# Reading the interface of a nanobody designed against RsfS

The target is the bacterial ribosomal silencing factor RsfS: MPRRPASLDVVHSAALAAHSKKARDPVALDLRDLKGVADYFFICSASSEVQVKAVAEAIEDKLRSLGARPWHVEGREGRRWVLLDYVDVVVHVFHEKTREYYMLDRLWGDARSVDLGLDDAD

The starting nanobody (VHH) is: QWQLVESGGGLVQAGGSLRLSCTASGFTSSISLAGWYRQTAGNEREWVAFIIGLRILLYADSVKGRFTISRDNAKNTVYLQMNSLKPEDTAVYYCATMSSDYDEGLSWGQGTPVTVSS

Folding the sequences together gives this model.
């Protein structure tokens, strides 16, 4: 049986990959109590379309090295919002202006935020 | 240029049903995110239901089990099926969908009013 990485490990790996490309405002939301949706959303921003692409590719490359492949991908050609659906984890890479409009991480306020550990380095 | 048109509202008795439609014309790519919001007089808009990508459906607790969001990508249309309606569901309902061009701000349509009488 192929082994899938644990969903929290996927979140942390996505966060590190996004950080390596200087993604902004990373947020992970714990959705495990919402049956049939996902375990987590990972959401981050980039300041340009080029950076959105770079962040999304870095996340995909990192997760591929861990044996994870996305079930579904949307938004690649527009590069304003890229969705990478890994079933238990859904990754959202937004251009920062687009994130402002959709505000997915504000649907539940801060109640579901997961500590990503990225601020410890500063 | 794209437009967002909500329709299907009206007056209905408690326990009844309505189906709201939201059609996005002028989109060059498929809808990846769509949602329904509602607003009562004097209050902020509140989210009701979202569809994200192909499979992720989110509902506010107040409507779970009664409302169903769906979409038809061939028609660029998002639906909200509202069953077992209650007077507290009375509101103006707005849809929002992802634009393919981020320089066009998110534009709420005019909304479609729903009135549920007791």
């Amino acid at each position: 049986m192929p082994r899938r990485p644990a969903s929290l490990d996927v979140v942390h790996s996505a966060a590190l990959a996004a950080h390596s490309k200087k993604a902004r405002d990373p947020v992970a939301l714990d959705l495990r109590d919402l049956k049939g949706v996902a375990d987590y959303f990972f959401i981050c921003s980039a300041s340009s379309e080029v950076q959105v692409k770079a962040v999304a590719e870095a996340i995909e490359d990192k997760l591929r090295s861990l044996g994870a492949r996305p079930w579904h991908v949307e938004g690649r050609e527009g590069r304003r919002w890229v969705l990478l659906d890994y079933v238990d984890v859904v990754v959202h890479v937004f251009h920062e202006k687009t994130r402002e409009y959709y505000m997915l991480d504000r649907l539940w306020g801060d109640a579901r935020s997961v500590d990503l550990g990225l601020d410890d380095a500063d | 240029q794209w437009q967002l048109v909500e329709s299907g509202g009206g007056l209905v008795q408690a326990g009844g049903s309505l189906r709201l439609s939201c059609t996005a014309s002028g989109f060059t790519s498929s809808i990846s995110l769509a949602g329904w919001y509602r607003q009562t007089a004097g209050n902020e808009r509140e989210w009701v239901a979202f569809i994200i990508g192909l499979r992720i459906l989110l509902y506010a607790d107040s409507v779970k089990g009664r409302f169903t969001i769906s979409r038809d990508n061939a028609k660029n249309t998002v639906y909200l099926q509202m069953n077992s309606l209650k007077p507290e569901d009375t509101a103006v309902y707005y849809c929002a969908t992802m634009s393919s061009d981020y320089d066009e701000g998110l534009s709420w349509g005019q909304g479609t009013p729903v009135t549920v009488s007791s």

The site spans a sheet and the neighboring helix and loops. On the target, the strands supply Phe41, Trp71, Trp81 and Val90 along with acidic Glu74 and Asp85, the helix supplies Tyr101 and Tyr102, and a loop adds Leu104, Leu107 and Trp108. The nanobody covers this largely hydrophobic surface with all three CDRs and some framework.

Numbering is sequential along each chain and follows no antibody scheme, and replacements are always in the binder. All structures, and all verdicts on whether binding rises or falls, come from computation rather than measurement.

## 1. p.Met98Gly and p.Tyr102Ser

Predicted binding is improved over the start, and this candidate becomes the running best. Binder Met98 lies against target Trp81 and Tyr102, whereas glycine only grazes the latter. Serine likewise gives up the binder tyrosine's packing against target Arg80, His95 and Lys97. In exchange, binder Asp103 forms a salt bridge with target Arg80, so a more flexible CDR3 may be making up for the lost contacts.

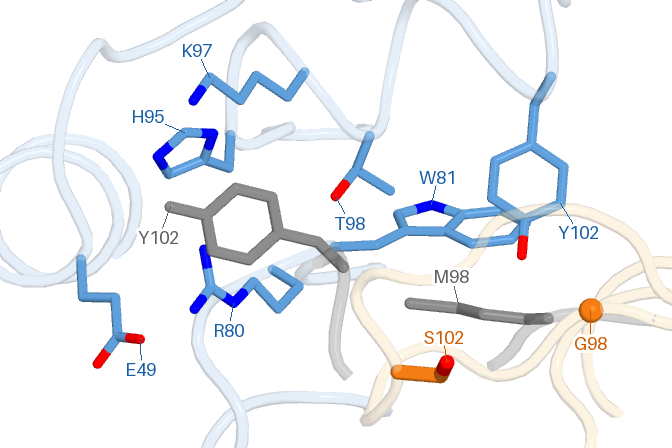
The replacements p.Met98Gly and p.Tyr102Ser near target Arg80, Trp81 and Tyr102, with old side chains gray, new ones orange and target residues blue. Here and below, any dashes link polar atoms that lie close in one sampled model; only those that persist from model to model count as bonds in the text.

## 2. p.Leu54Glu and p.Leu58Phe

Predicted affinity is much lower than for the running best. Binder Glu54 still meets target Trp71 and His72, but puts a charge against an aromatic surface. The ring at binder position 58 trades target Val37 for Leu31 and Leu34, while binder Ile52 loses target Trp81 and Leu104. Either replacement could be responsible.

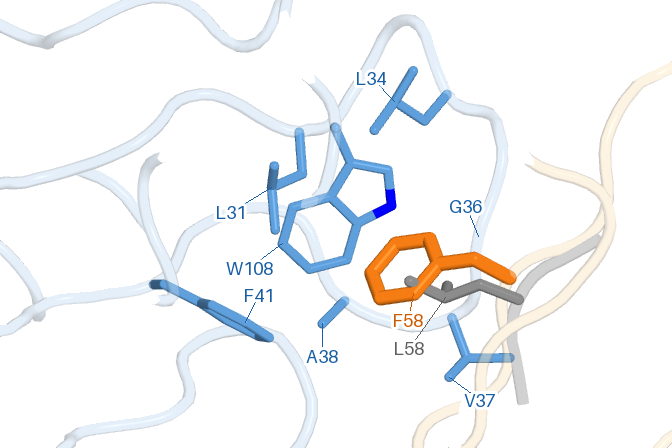
A view of p.Leu58Phe near target Leu31, Leu34, Phe41 and Trp108, with the old binder laid onto the new pose.

## 3. p.Leu54Asn and p.Ser100Val

The calculation strongly disfavors this pair. In the running best, binder Leu54 rests on target Trp71 and His72, and binder Ser100 on target Trp81. The candidate cannot be placed reliably, so there are no new contacts to explain the loss.

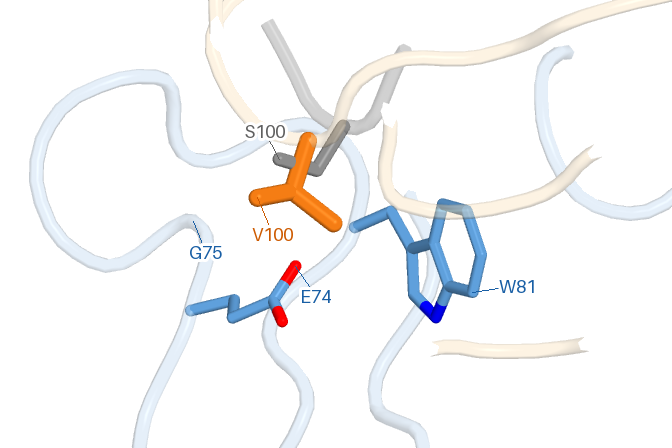
The site of p.Ser100Val, with target Glu74, Gly75 and Trp81.

## 4. p.Ser32Met and p.Gly98Asp

This candidate is inferior by the score. Methionine reaches target Leu83 but gives up the hydrogen bond from binder Ser32 to target Glu74, which binder Ser30 now bonds instead. Binder Asp98 gains a hydrogen bond to target Tyr102. The cost of partly burying a carboxylate, or the CDR2 packing lost at target Val37, Leu104 and Leu107, may outweigh these gains.

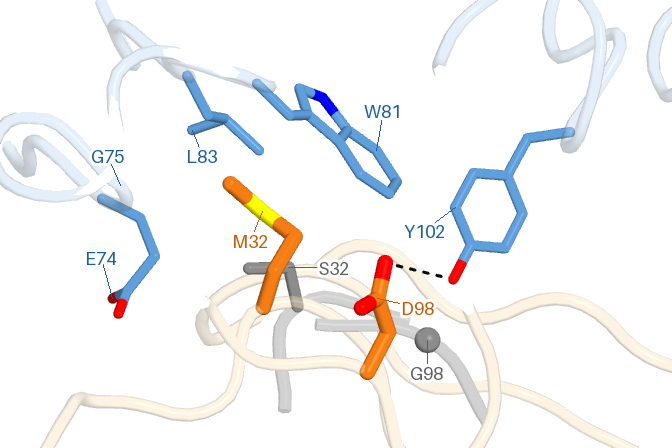
Target Glu74, Trp81, Leu83 and Tyr102 around p.Ser32Met and p.Gly98Asp.

## 5. p.Ser30Asn and p.Ser32His

Predicted binding is sharply reduced. Binder His32 keeps the hydrogen bond to target Glu74 and the contact with target Trp81, while position 30 loses an already marginal contact. Binder Ile52 shifts from target Leu104 to Trp108, and binder Leu58 leaves target Val37. The bulkier histidine may nudge the whole nanobody, though these changes hardly explain so large a drop.

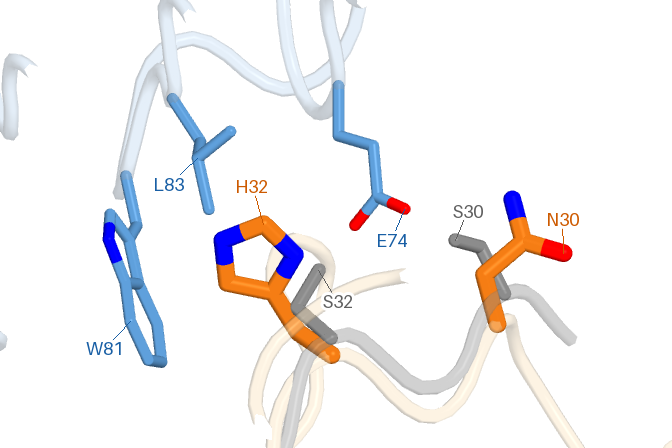
The replacements p.Ser32His and p.Ser30Asn beside target Glu74, Trp81 and Leu83.

## 6. p.Leu54Met and p.Ser100His

Together these are predicted to impair binding severely. Flexible methionine does not hold leucine's place on target Trp71 and His72. Binder His100 adds hydrogen bonds to target Glu74 and the backbone of target Trp81, but binder Ser32 loses its packing on that tryptophan. The new polar contacts apparently fail to repay the lost packing.

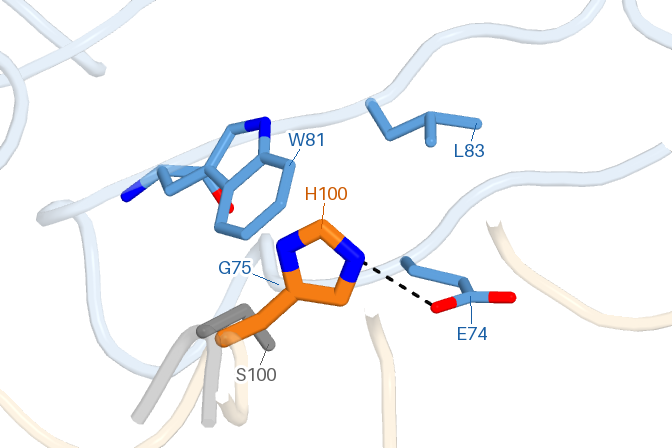
A close view of p.Ser100His with target Glu74, Gly75 and Trp81.

## 7. p.Leu54Val, p.Arg55Val and p.Ser99Thr

The candidate is far inferior by the score, and its position on the target is uncertain. In the running best, binder Arg55 forms a salt bridge with target Asp85, lies on Trp71 and hydrogen-bonds to the target backbone at Val37 and Val87. Valine cannot supply those polar interactions, a plausible cost. However, binder Leu54 changes too, as does Ser99, whose backbone bonds to target Tyr102.

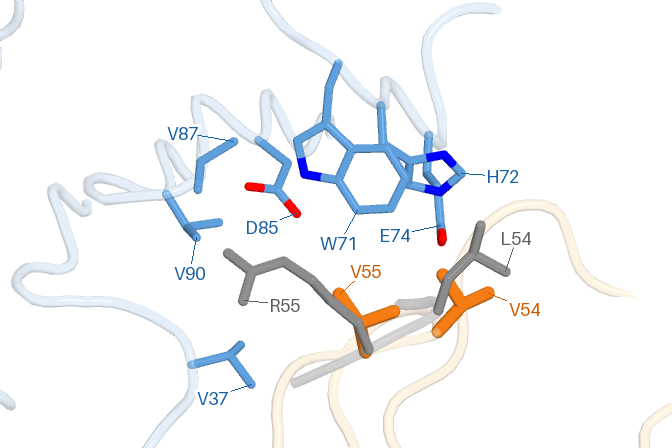
The replacements p.Arg55Val and p.Leu54Val near target Trp71, His72 and Asp85.

## 8. p.Leu54Ser and p.Ser102Gln

Predicted affinity is far lower, and no trustworthy model of the complex emerges. Binder Ser102 only brushes target Arg80, so the likelier cause is the loss of leucine's hydrophobic cover over target Trp71 and His72, although the effects are not separated.

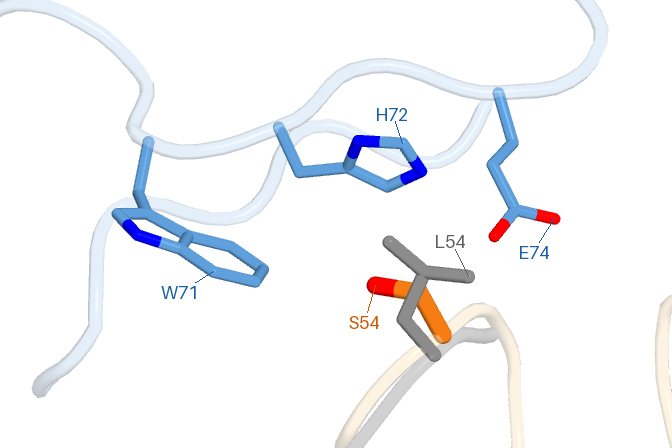
Target Trp71, His72 and Glu74 around p.Leu54Ser.

## 9. p.Leu33Val and p.Gly105Asp

The calculation favors this pair, and both replacements join the running best. Binder Val33 keeps leucine's contacts with target Trp81 and Tyr102. Binder Asp105 has no stable partner, where glycine skimmed target Tyr101 and Tyr102. The benefit may be indirect: despite some packing lost elsewhere, binder framework Tyr37 now lies against target Tyr102 and Met103 and hydrogen-bonds to the former's backbone.

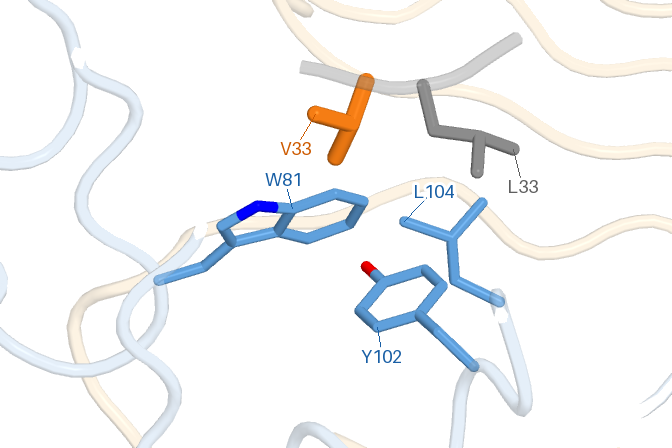
The replacement p.Leu33Val beside target Trp81, Tyr102 and Leu104.

## 10. p.Arg55Gln and p.Ser100Tyr

Against the new running best, predicted binding is greatly reduced. Neutral glutamine cannot reproduce arginine's salt bridge with target Asp85. Tyrosine may also crowd the spot where binder Ser100 lightly meets target Gly75, Gly78, Arg80 and Trp81. Both ideas rest on the old contacts, because the new arrangement is unreliable.

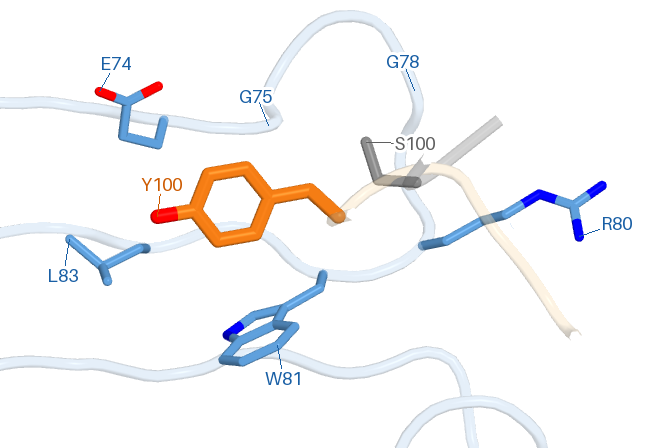
The site of p.Ser100Tyr, with target Gly75, Gly78, Arg80 and Trp81.

## 11. p.Phe50Tyr and p.Ser102Asp

Predicted affinity is lower. Binder Tyr50 keeps phenylalanine's packing against target Tyr102 and Leu104 and adds a hydrogen bond to the former's backbone. Binder Asp102, like serine, only grazes target Arg80. The contacts do not explain the decline, although stripping water from the new polar groups could contribute.

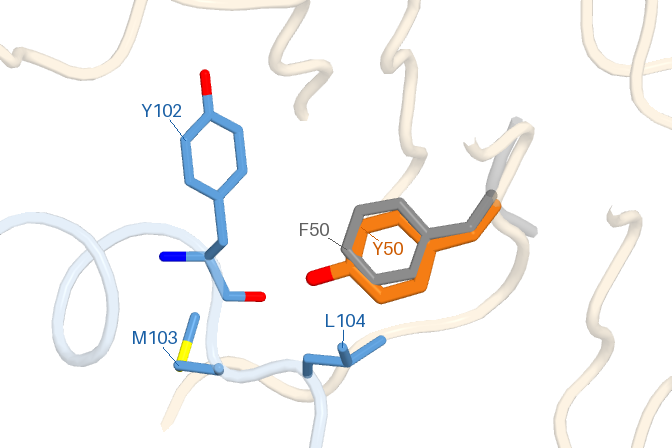
A view of p.Phe50Tyr with target Tyr102, Met103 and Leu104.

## 12. p.Ile56Arg and p.Ser100Thr

This combination is heavily disfavored by the calculation. Binder Ile56 sits on target Phe41 and Val90. Arginine leaves that phenylalanine and engages target Asp85, Val37 and Val87, already the partners of binder Arg55. Binder Thr100 gains hydrogen bonds to target Glu74 and Gly75, while binder Trp47 loses target Leu104. Lost hydrophobic packing and crowded positive charges are plausible costs.

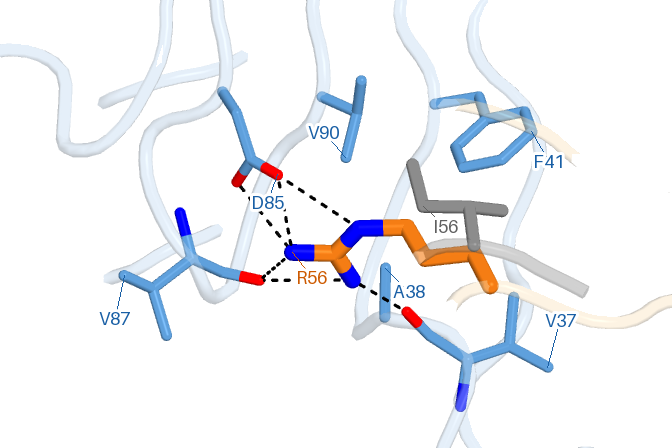
The replacement p.Ile56Arg among target Val37, Phe41, Asp85 and Val90.

## 13. p.Val33Leu and p.Gly53Ser

A large reduction in binding is predicted. Binder Leu33 touches target Trp81 and Tyr102, just as valine does. Binder Ser53 presses on target Leu83, which glycine scarcely reaches, while binder Phe50 loses target Tyr102 and binder Trp47 and Arg55 each lose a hydrogen bond. CDR2 may need glycine's small size or backbone freedom here.

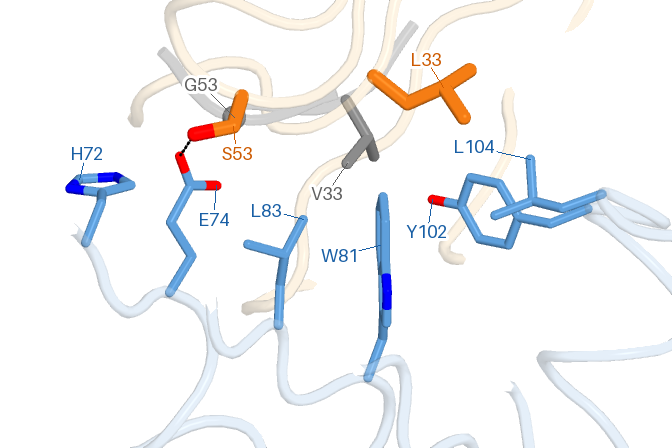
Target Leu83, Trp81 and Tyr102 around p.Val33Leu and p.Gly53Ser.

## 14. p.Ser32Asn and p.Leu54Asn

These replacements are predicted to impair binding. Binder Asn32 preserves the hydrogen bond to target Glu74, but binder Asn54 leaves target Trp71 and His72 and makes only a glancing contact with that glutamate. The uncovered aromatic patch is the most visible explanation.

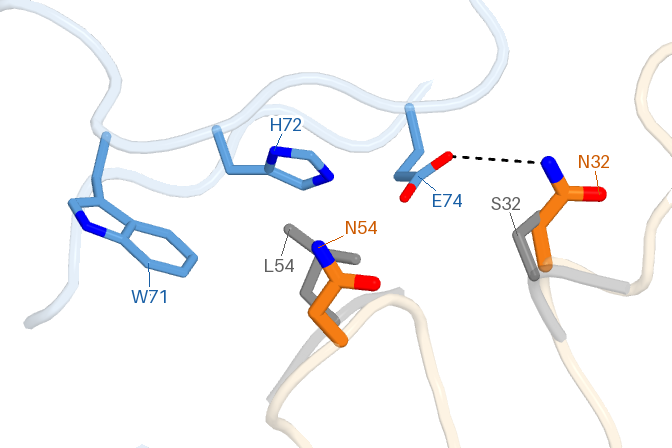
The replacements p.Leu54Asn and p.Ser32Asn near target Trp71, His72 and Glu74.

## 15. p.Ser30Arg, p.Val33Leu and p.Gly98Met

Predicted affinity is higher, and all three are carried forward. Binder Arg30 forms a salt bridge with target Glu74 from a previously idle position, while binder Ser32 loses its hydrogen bond there. Binder Leu33 keeps valine's partners. Binder Met98 again covers target Trp81 and Tyr102, and its backbone and that of Thr97 bond to this tyrosine. Both charge pairing and restored packing may help. Methionine's removal in candidate 1 came with another replacement, so that result need not mean glycine is preferable.

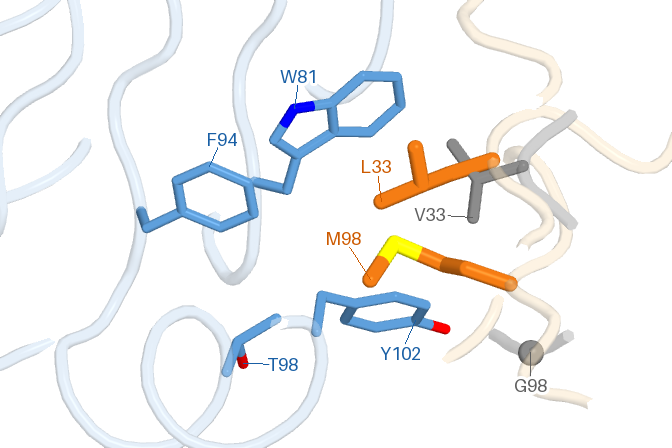
A view of p.Val33Leu and p.Gly98Met with target Trp81, Phe94 and Tyr102.

## 16. p.Phe50Thr and p.Ile56Val

By the score, this candidate is far inferior to the running best. Binder Phe50 covers target Tyr102 and Leu104, and binder Ile56 covers target Phe41 and Val90. Shrinking both probably leaves the hydrophobic center underfilled, but the modelled complex is too uncertain to confirm it.

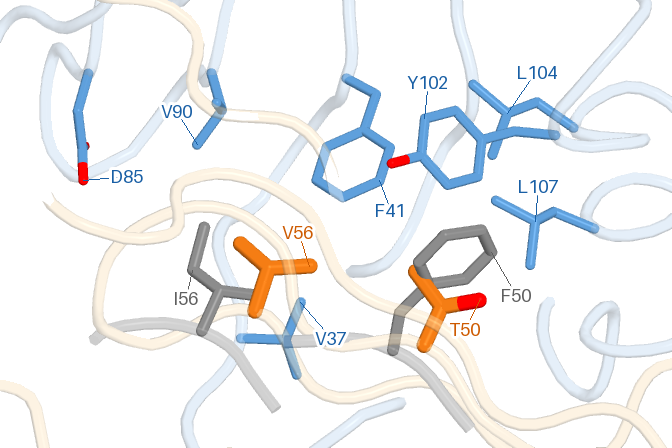
The replacements p.Ile56Val and p.Phe50Thr near target Phe41, Val90, Tyr102 and Leu104.

## What the predictions favor

The overall best is candidate 15: QWQLVESGGGLVQAGGSLRLSCTASGFTSRISLAGWYRQTAGNEREWVAFIIGLRILLYADSVKGRFTISRDNAKNTVYLQMNSLKPEDTAVYYCATMSSDSDEDLSWGQGTPVTVSS

Its predicted binding is greatly improved over the start, and its interface is modelled with confidence. Positions 33 and 98 are back to their starting residues, leaving p.Ser30Arg, p.Tyr102Ser and p.Gly105Asp as the net changes.

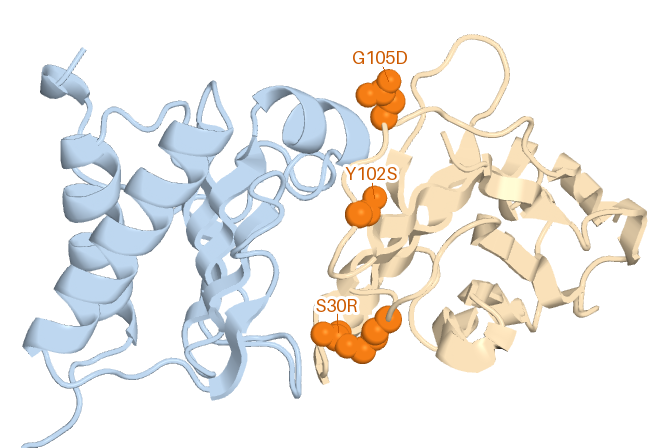
The whole final complex, with the target pale blue, the binder pale orange and side chains that differ from the start as orange spheres.

The predictions favor a hydrophobic CDR2, with binder Phe50, Ile52, Ile56 and Leu58 over the surface around target Phe41 and Leu104, and binder Leu54 on target Trp71 and His72. Binder Leu33 and Met98 cover target Trp81 and Tyr102, while framework Tyr37 and Trp47 add aromatic packing and hydrogen bonds to the target backbone. Positive charges suit the acidic spots, with binder Arg55 at target Asp85 and binder Arg30 at target Glu74.

The calculation disfavors every candidate that replaces binder Ser32, Phe50, Gly53, Leu54, Arg55, Ile56 or Leu58, or enlarges Ser100, although these replacements all come in combinations and individual blame is uncertain. On this evidence, keep positions 32, 53 and 100 small, preserve the arginine at 55, and avoid trading hydrophobic packing for extra hydrogen bonds.